The target was the thiamine biosynthesis protein ThiS from Chlorobiaceae.

Target sequence: MITITLNGRQREIQEGSTVEDILSIIGAEKQRVAVVVNENIVYPEKRGSVLLREKDQVEVLSFVAGG

Starting antibody Fv, numbered sequentially along each chain: VH: EVQLVESGGGLVQPGGSLRLSCAASGFTIDYNSIHWVRQAPGKGLEWVASIILAIGDKSYADSVKGRFTISADTSKNTAYLQMNSLRAEDTAVYYCARWNGEYPNGGEPSNRLDYWGQGTLVTVSS VL: DIQMTQSPSSLSASVGDRVTITCRASQSISNYLAWYQQKPGKAPKLLIYSASTLQSGVPSRFSGSRSGTDFTLTISSLQPEDFATYYCQQSDELPLTFGQGTKVEIK

Computed backbone of the complex, before any changes:
Amino acid sequence: MITITLNGRQREIQEGSTVEDILSIIGAEKQRVAVVVNENIVYPEKRGSVLLREKDQVEVLSFVAGG
Amino acid sequence: EVQLVESGGGLVQPGGSLRLSCAASGFTIDYNSIHWVRQAPGKGLEWVASIILAIGDKSYADSVKGRFTISADTSKNTAYLQMNSLRAEDTAVYYCARWNGEYPNGGEPSNRLDYWGQGTLVTVSS
Amino acid sequence: DIQMTQSPSSLSASVGDRVTITCRASQSISNYLAWYQQKPGKAPKLLIYSASTLQSGVPSRFSGSRSGTDFTLTISSLQPEDFATYYCQQSDELPLTFGQGTKVEIK
């Protein structure tokens, strides 16, 4: 288990989790969102390959549907 | 503490221009969307424009498209609404508000305008 | 665009009354509906989001519910500070759209 900050709150996740895994855990995998890890945007095509690490700062924010 | 403060309102003639500012504190606009909502005297609320800086997305109501431009300056944590070719029907109090799309427990986003400024009055009159 | 039809446009009520305001969306918006309170000369204040979730700091006499595309704000026992105008707002898609408002006045 590792600890990240997700939307300003600490959360424990399984070691080896990707950004895509986090979106699935919070129910956002089918939502249009901005994802930022340590101040870097993680675009949809990279989410399955970006691994989260201890103390990563993650923001997940829904857009108003404008797509 | 989250705060939004609008400024730049005033009296302007039809066809004129004004630039409104929305200074944010207590959160960063870098990853949030900021919305402008207006209210004509004695009337209801009308959404005007939004900006999502993280992806450079800007959107406008049809009533202002082509005349208004939303922008932001991250170094000042401030959003702007440039209003050109103003018309009498643009007379309103202009609010800026923070969009909150966080995912609380249960997996659905909150999708709300949770903090609003106090507004700035724009009067377009001959 | 999603139209929000809010009713009534105004109502008169006494302190202690149960007050119900309704909003109908022109299409499905899931639970993406918010309710705001606005007093004269002030900005709107968020009361309810996601149709039924109470914003932090809002008294529990406020509640929201959904039935399909019909949404209801209820004030269980009206207090003097609740005389205001109330707006629903769909938060499902741009443009964000508001109901026309319901003015709650002292009887």

All structures and binding outcomes described here were predicted by computation rather than measured.

With VH alanine 54 to glycine and VH tyrosine 103 to aspartate, the binder was predicted to bind less readily than the starting design, which remained the reference. In CDR-H3, Tyr103 had packed against target Ile26, Ala28, Val33, Val60 and Ser62, whereas Ala54 in CDR-H2 only grazed the target. The mutant had no reliable pose, but a short, charged side chain probably suited this largely nonpolar patch poorly.

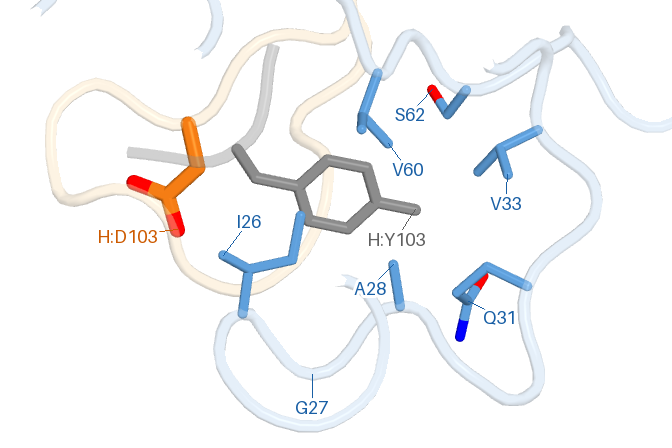
VH tyrosine 103 to aspartate, overlaid on the reference pose near target Ile26, Val33 and Val60, with the old side chain gray, the new orange and target residues blue. Dashes in these pictures mark polar contacts in a single prediction; some don't hold up in repeat predictions, and the text doesn't count them.

Following VH glycine 101 to leucine and VL tyrosine 32 to phenylalanine, predicted binding was worse than for the reference. Gly101 in CDR-H3 had hydrogen-bonded through its backbone to target Ser62, a strand residue, while Tyr32 in CDR-L1 had no stable contact. The mutant could not be placed confidently; leucine may have crowded the close backbone approach.

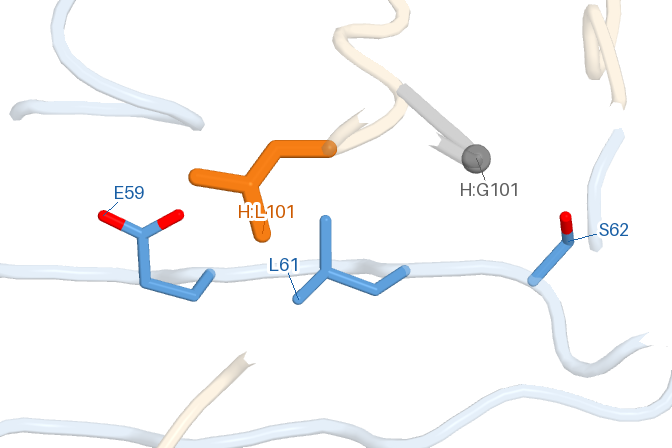
VH glycine 101 to leucine, overlaid on the reference pose near target Leu61 and Ser62.

The mutant combining VH histidine 35 to valine and VH glutamate 102 to leucine was predicted to be roughly affinity-neutral and was not retained. His35 in CDR-H1 had brushed target Val64, and Glu102 in CDR-H3 had rested against target Leu61. The new pose was uncertain, so contacts could not explain the tie.

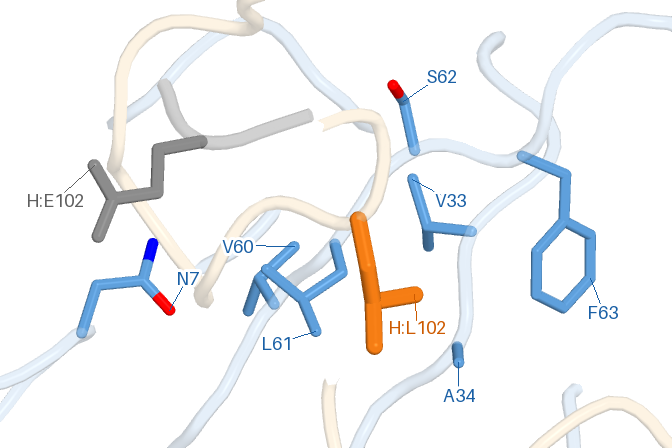
VH glutamate 102 to leucine, overlaid on the reference pose near target Leu61.

Changing VH isoleucine 52 to proline and VH glycine 101 to serine rendered the binder less potent in prediction, with no dependable pose. Ile52 in CDR-H2 had packed against target Phe63. Proline may have distorted that loop, or serine may have disturbed the backbone pairing with target Ser62.

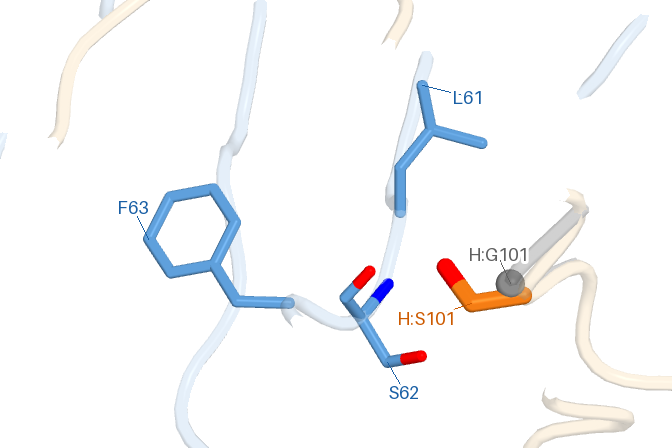
VH glycine 101 to serine, overlaid on the reference pose near target Ser62.

For VH tyrosine 31 to arginine, VH aspartate 57 to glutamate and VL leucine 94 to isoleucine, predicted binding improved, and this mutant became the reference. In CDR-H1, Tyr31 had packed on target Val36, whereas Arg31 formed salt bridges with target Glu39 and Glu59. In CDR-H2, Asp57 had lacked a lasting contact, but the longer Glu57 reached target Arg32. Ile94 in CDR-L3 preserved the packing on target Val64 and the backbone bond to Ala65, and VH Tyr103 gained a hydrogen bond to target Gln31. Charge pairing plausibly helped, although no edit was isolated.

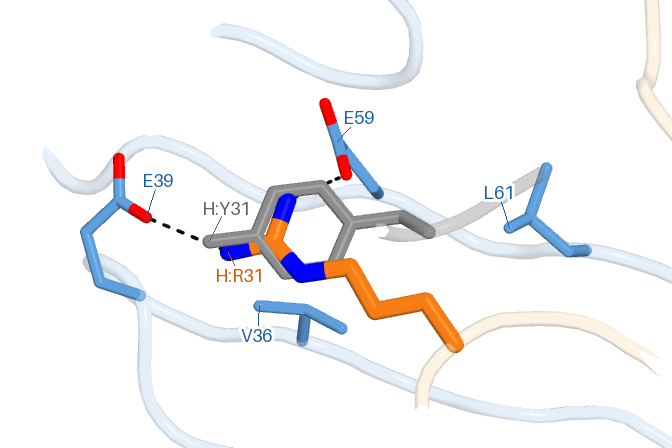
VH tyrosine 31 to arginine, with target Val36, Glu39, Glu59 and Leu61.

In the mutant with VH serine 33 to methionine, VH glycine 106 to methionine and VL leucine 96 to tryptophan, the binder's predicted hold was weaker. Ser33 and Gly106 had lightly touched target Phe63 and Ile26, respectively, and Leu96 had packed on target Val64. Each replacement was larger, suggesting crowding, but the pose was too uncertain to confirm it.

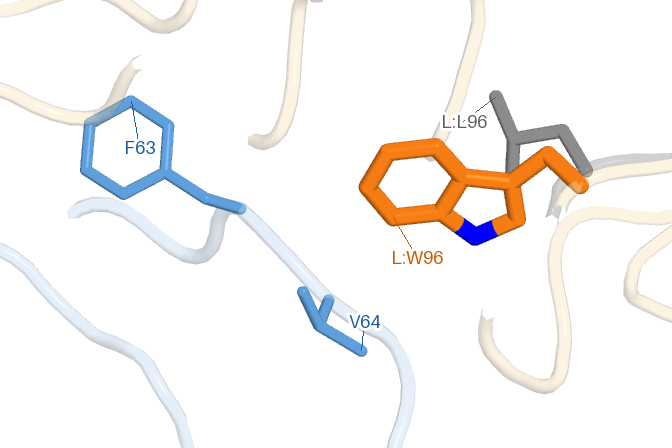
VL leucine 96 to tryptophan, with target Phe63 and Val64.

Carrying VH glutamate 57 to aspartate, VH tyrosine 103 to valine and VH asparagine 105 to serine, the binder was expected to bind less readily. No trustworthy pose emerged. Aspartate probably fell short of target Arg32, and valine could supply neither tyrosine's broad packing nor its side-chain hydrogen bonding. Asn105 had only skimmed target Arg9.

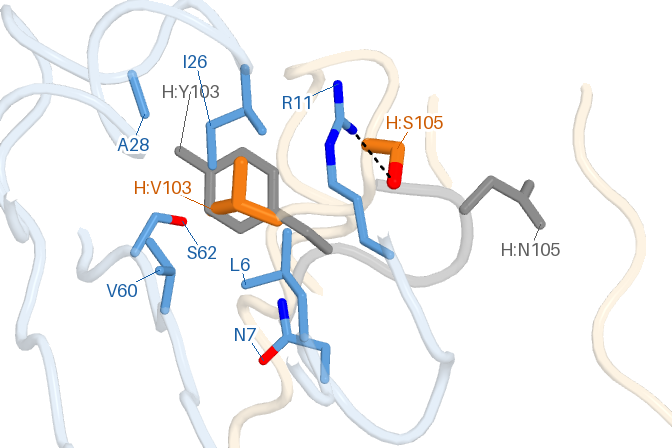
VH tyrosine 103 to valine and asparagine 105 to serine, with target Ile26, Ala28 and Val60.

Following VH glycine 101 to phenylalanine, VH proline 104 to arginine and VL aspartate 92 to leucine, modelled binding was far worse, and the pose was unresolved. The backbones of Gly101 and Pro104 had bonded to target Ser62 and Arg9, while Asp92 had grazed target Val64 and Ala65. Added bulk at VH 101, or a positive charge near target Arg9, may have displaced CDR-H3.

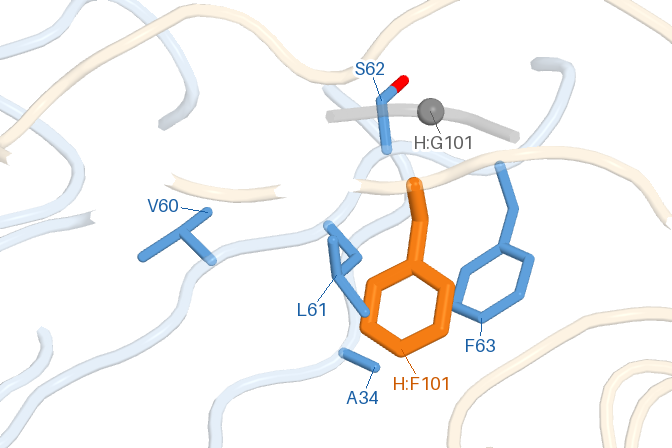
VH glycine 101 to phenylalanine, overlaid on the reference pose near target Leu61 and Ser62.

The mutant with VH glycine 101 to tyrosine and VL isoleucine 94 to leucine was classed as affinity-reducing in prediction and lacked a reliable pose. Leucine at VL 94 had earlier made the same contacts as isoleucine, so a ring obstructing the approach to target Ser62 was the likelier cause.

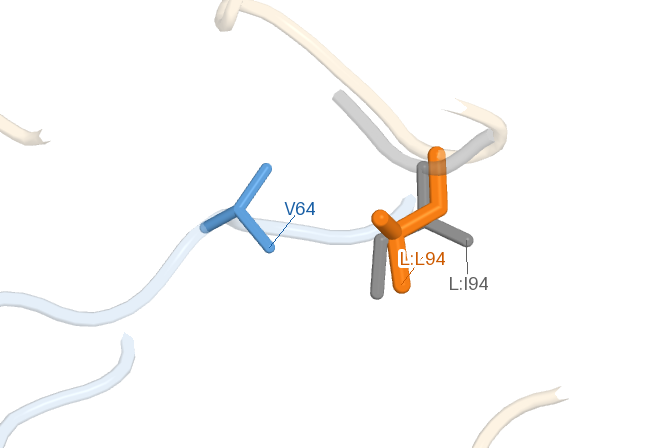
VL isoleucine 94 to leucine, overlaid on the reference pose near target Val64.

Changing VH aspartate 30 to leucine and VH arginine 31 to asparagine lowered predicted binding potency and left the pose in doubt. Asp30 had made no persistent contact, but neutral asparagine could not reproduce the salt bridges from Arg31 to target Glu39 and Glu59, which may explain the decline.

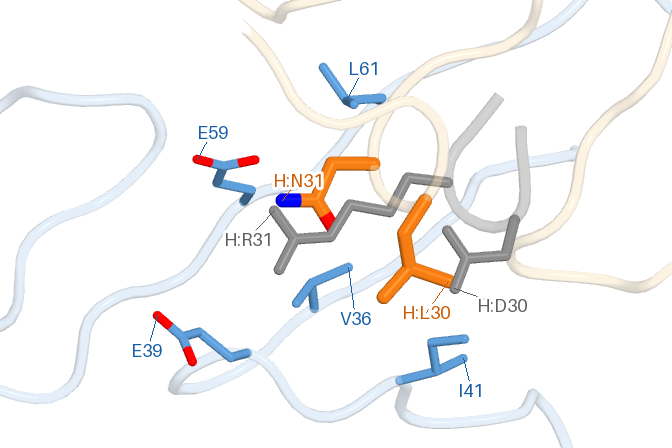
VH aspartate 30 to leucine and arginine 31 to asparagine, with target Glu39, Ile41 and Glu59.

For VH arginine 31 to leucine and VH isoleucine 52 to phenylalanine, computed binding deteriorated. Leucine removed the charge facing the target's glutamates, and phenylalanine enlarged the side chain beside target Phe63. Without a credible pose, their effects could not be separated.

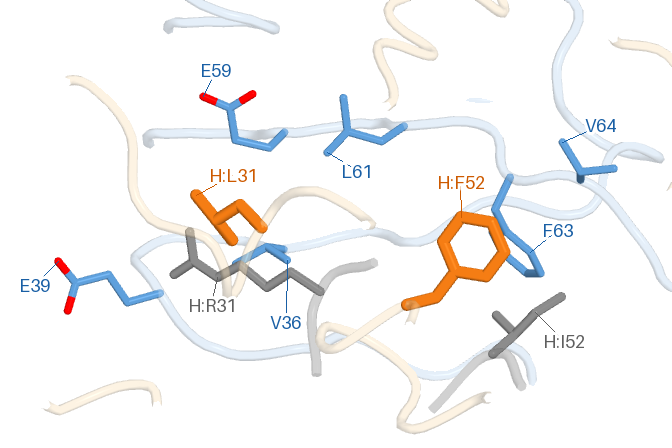
VH arginine 31 to leucine and isoleucine 52 to phenylalanine, with target Glu39, Glu59 and Phe63.

In the mutant with VH asparagine 111 to aspartate and VL aspartate 92 to tyrosine, the predicted hold was stronger, and both edits entered the reference. The edited sites did not explain this: Asp111 in CDR-H3 kept the hydrogen bond to target Ser62, and Tyr92 in CDR-L3 still only grazed target Val64 and Ala65. Elsewhere, VH Asp30 gained a hydrogen bond to target Tyr43, and VH Arg31 and Ile55 settled against target Leu61 and Arg32, respectively. VH Tyr103 lost its bond to target Gln31 and, like VH Pro109, its packing on Ser62.

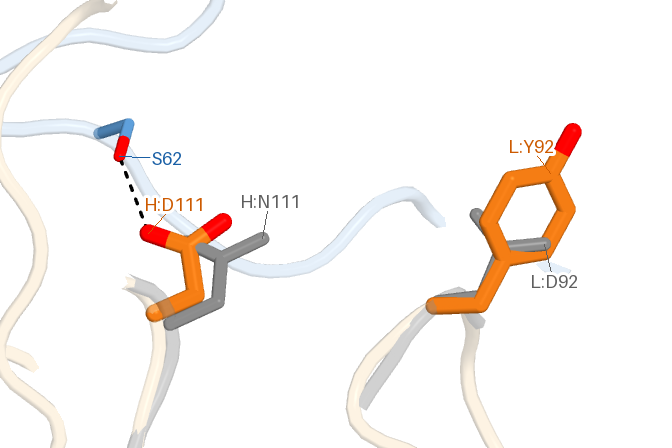
VH asparagine 111 to aspartate beside target Ser62, from the mutant also carrying VL aspartate 92 to tyrosine, with the old binder overlaid on the new pose.

With VH histidine 35 to glutamine and VH isoleucine 52 to phenylalanine, the binder was predicted to bind far more readily and became the reference. Gln35 packed on target Phe63, where histidine had merely brushed Val64. Phe52 retained the contact with target Phe63 and extended across Arg32, Val33 and Ala34, as a broad ring could. VH Ser50 also met target Phe63, VH Ile55 reached target Pro44, and VH Tyr103 bonded to the backbone of target Ile26. VH Ala54 left target Phe63, and VL Ile94 lost its backbone bond to target Ala65. Since Phe52 had also appeared in a weaker mutant, any benefit from it probably depended on context, such as Arg31 or Gln35 in VH.

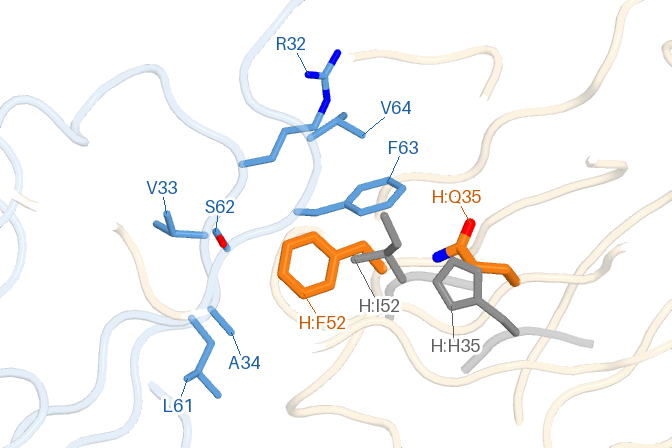
VH histidine 35 to glutamine and isoleucine 52 to phenylalanine, with target Arg32, Val33, Ala34 and Phe63.

Following VH isoleucine 55 to proline, VL serine 91 to glycine and VL tyrosine 92 to lysine, predicted binding was far worse. Pro55 packed on target Phe63 instead of Arg32 and Pro44, while Gly91, like serine, scarcely met target Val64. In the reference, Tyr92 now packed and formed backbone bonds with target Ala65 and Gly66; Lys92 did neither. VL Tyr32 and Glu93 also lost their packing there, suggesting that the target's C-terminal tail had loosened.

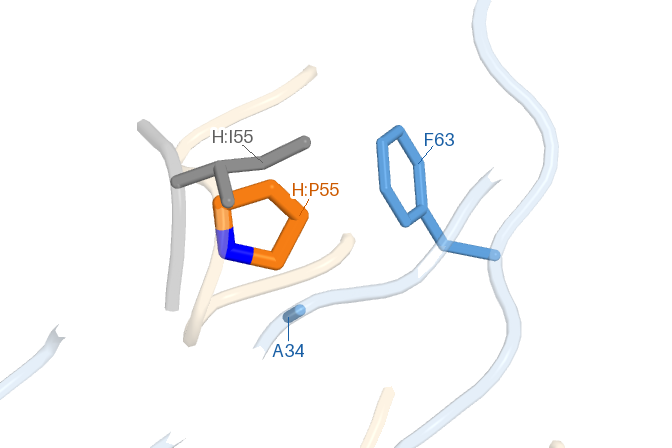
VH isoleucine 55 to proline near target Ala34 and Phe63, with the old binder overlaid on the new pose.

The mutant with VH asparagine 105 to glutamate, VL glutamate 93 to lysine and VL isoleucine 94 to leucine was predicted to be strongly affinity-reducing. Glu105 traded packing on target Ile26 for a salt bridge with Arg11. Lys93 only brushed target Gly66, where glutamate had packed, while Leu94 kept the contacts with target Phe63 and Val64. VH Tyr103 lost its bond to target Ile26, and VL Tyr92 released target Ala65. The new salt bridge apparently could not offset these losses.

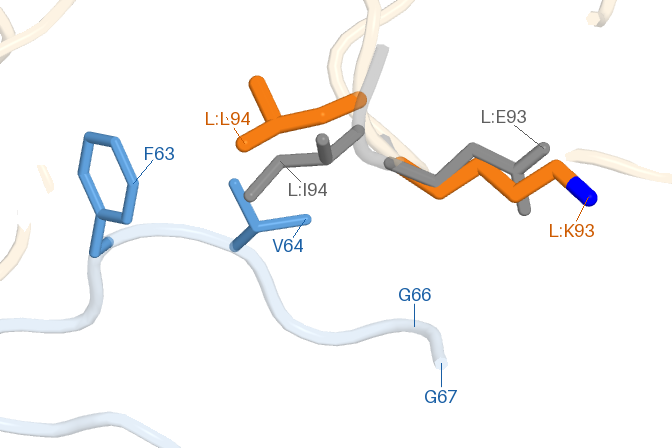
VL glutamate 93 to lysine and isoleucine 94 to leucine, with target Phe63, Val64 and Gly66.

Changing VH alanine 54 to aspartate and VL tyrosine 32 to leucine made the binder far less potent in prediction, with no well-defined pose. Ala54 had packed on target Ala34, and Tyr32 on target Ala65. A charge against the first nonpolar surface, or loss of the ring against the second, could have been responsible.

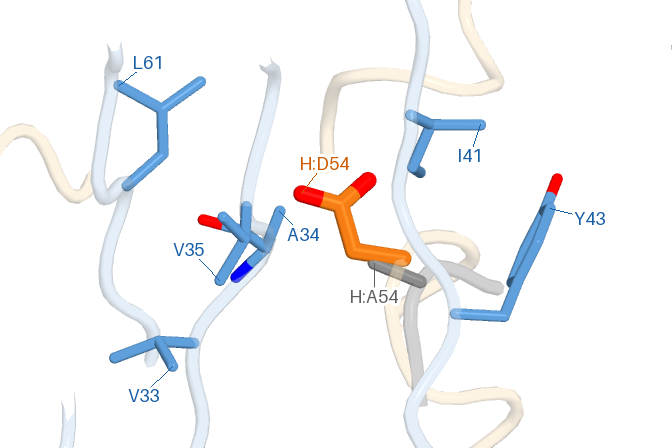
VH alanine 54 to aspartate, overlaid on the reference pose near target Ala34 and Ile41.

For VH glycine 101 to phenylalanine and VH asparagine 105 to phenylalanine, predicted binding deteriorated sharply. Gly101 had paired with the backbone of target Ser62, and Asn105 had lain against target Ile26. The pose was unreliable, but either ring may have crowded CDR-H3.

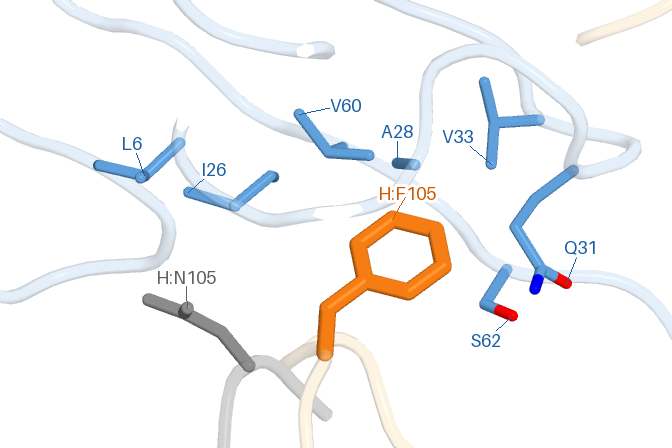
VH asparagine 105 to phenylalanine, with target Ile26, Ala28 and Gln31.

The best design carried VH Arg31, Gln35, Phe52, Glu57 and Asp111 with VL Tyr92 and Ile94. It was predicted to bind far better than the starting design, through a confidently modelled interface.

Final sequence: VH: EVQLVESGGGLVQPGGSLRLSCAASGFTIDRNSIQWVRQAPGKGLEWVASIFLAIGEKSYADSVKGRFTISADTSKNTAYLQMNSLRAEDTAVYYCARWNGEYPNGGEPSDRLDYWGQGTLVTVSS VL: DIQMTQSPSSLSASVGDRVTITCRASQSISNYLAWYQQKPGKAPKLLIYSASTLQSGVPSRFSGSRSGTDFTLTISSLQPEDFATYYCQQSYEIPLTFGQGTKVEIK

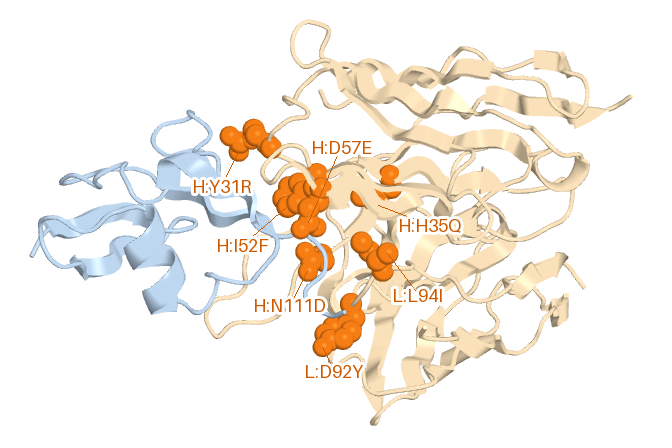
The final complex, with the target pale blue, the binder pale orange and side chains that differ from the start as orange spheres.

Overall, the predictions favored close backbone pairing with target Ser62 through glycine at VH 101, supported by hydrogen bonds from VH Trp99 and Asp111. They favored tyrosine at VH 103 across target Ile26, Ala28, Val33 and Val60, and enclosure of target Phe63 by VH Phe52, VH Gln35 and VL Ile94. Complementary charges flanked this core, with VH Arg31 facing target Glu59 and VH Glu57 facing target Arg32, while VL Tyr32, Tyr92 and Glu93 held the target's tail. The predictions disfavored any tested side chain at VH 101, smaller residues at VH 103, neutral replacements for VH Arg31, proline in CDR-H2 and lysine at VL 92 or 93. Because edits were always combined, each of these preferences remained an inference.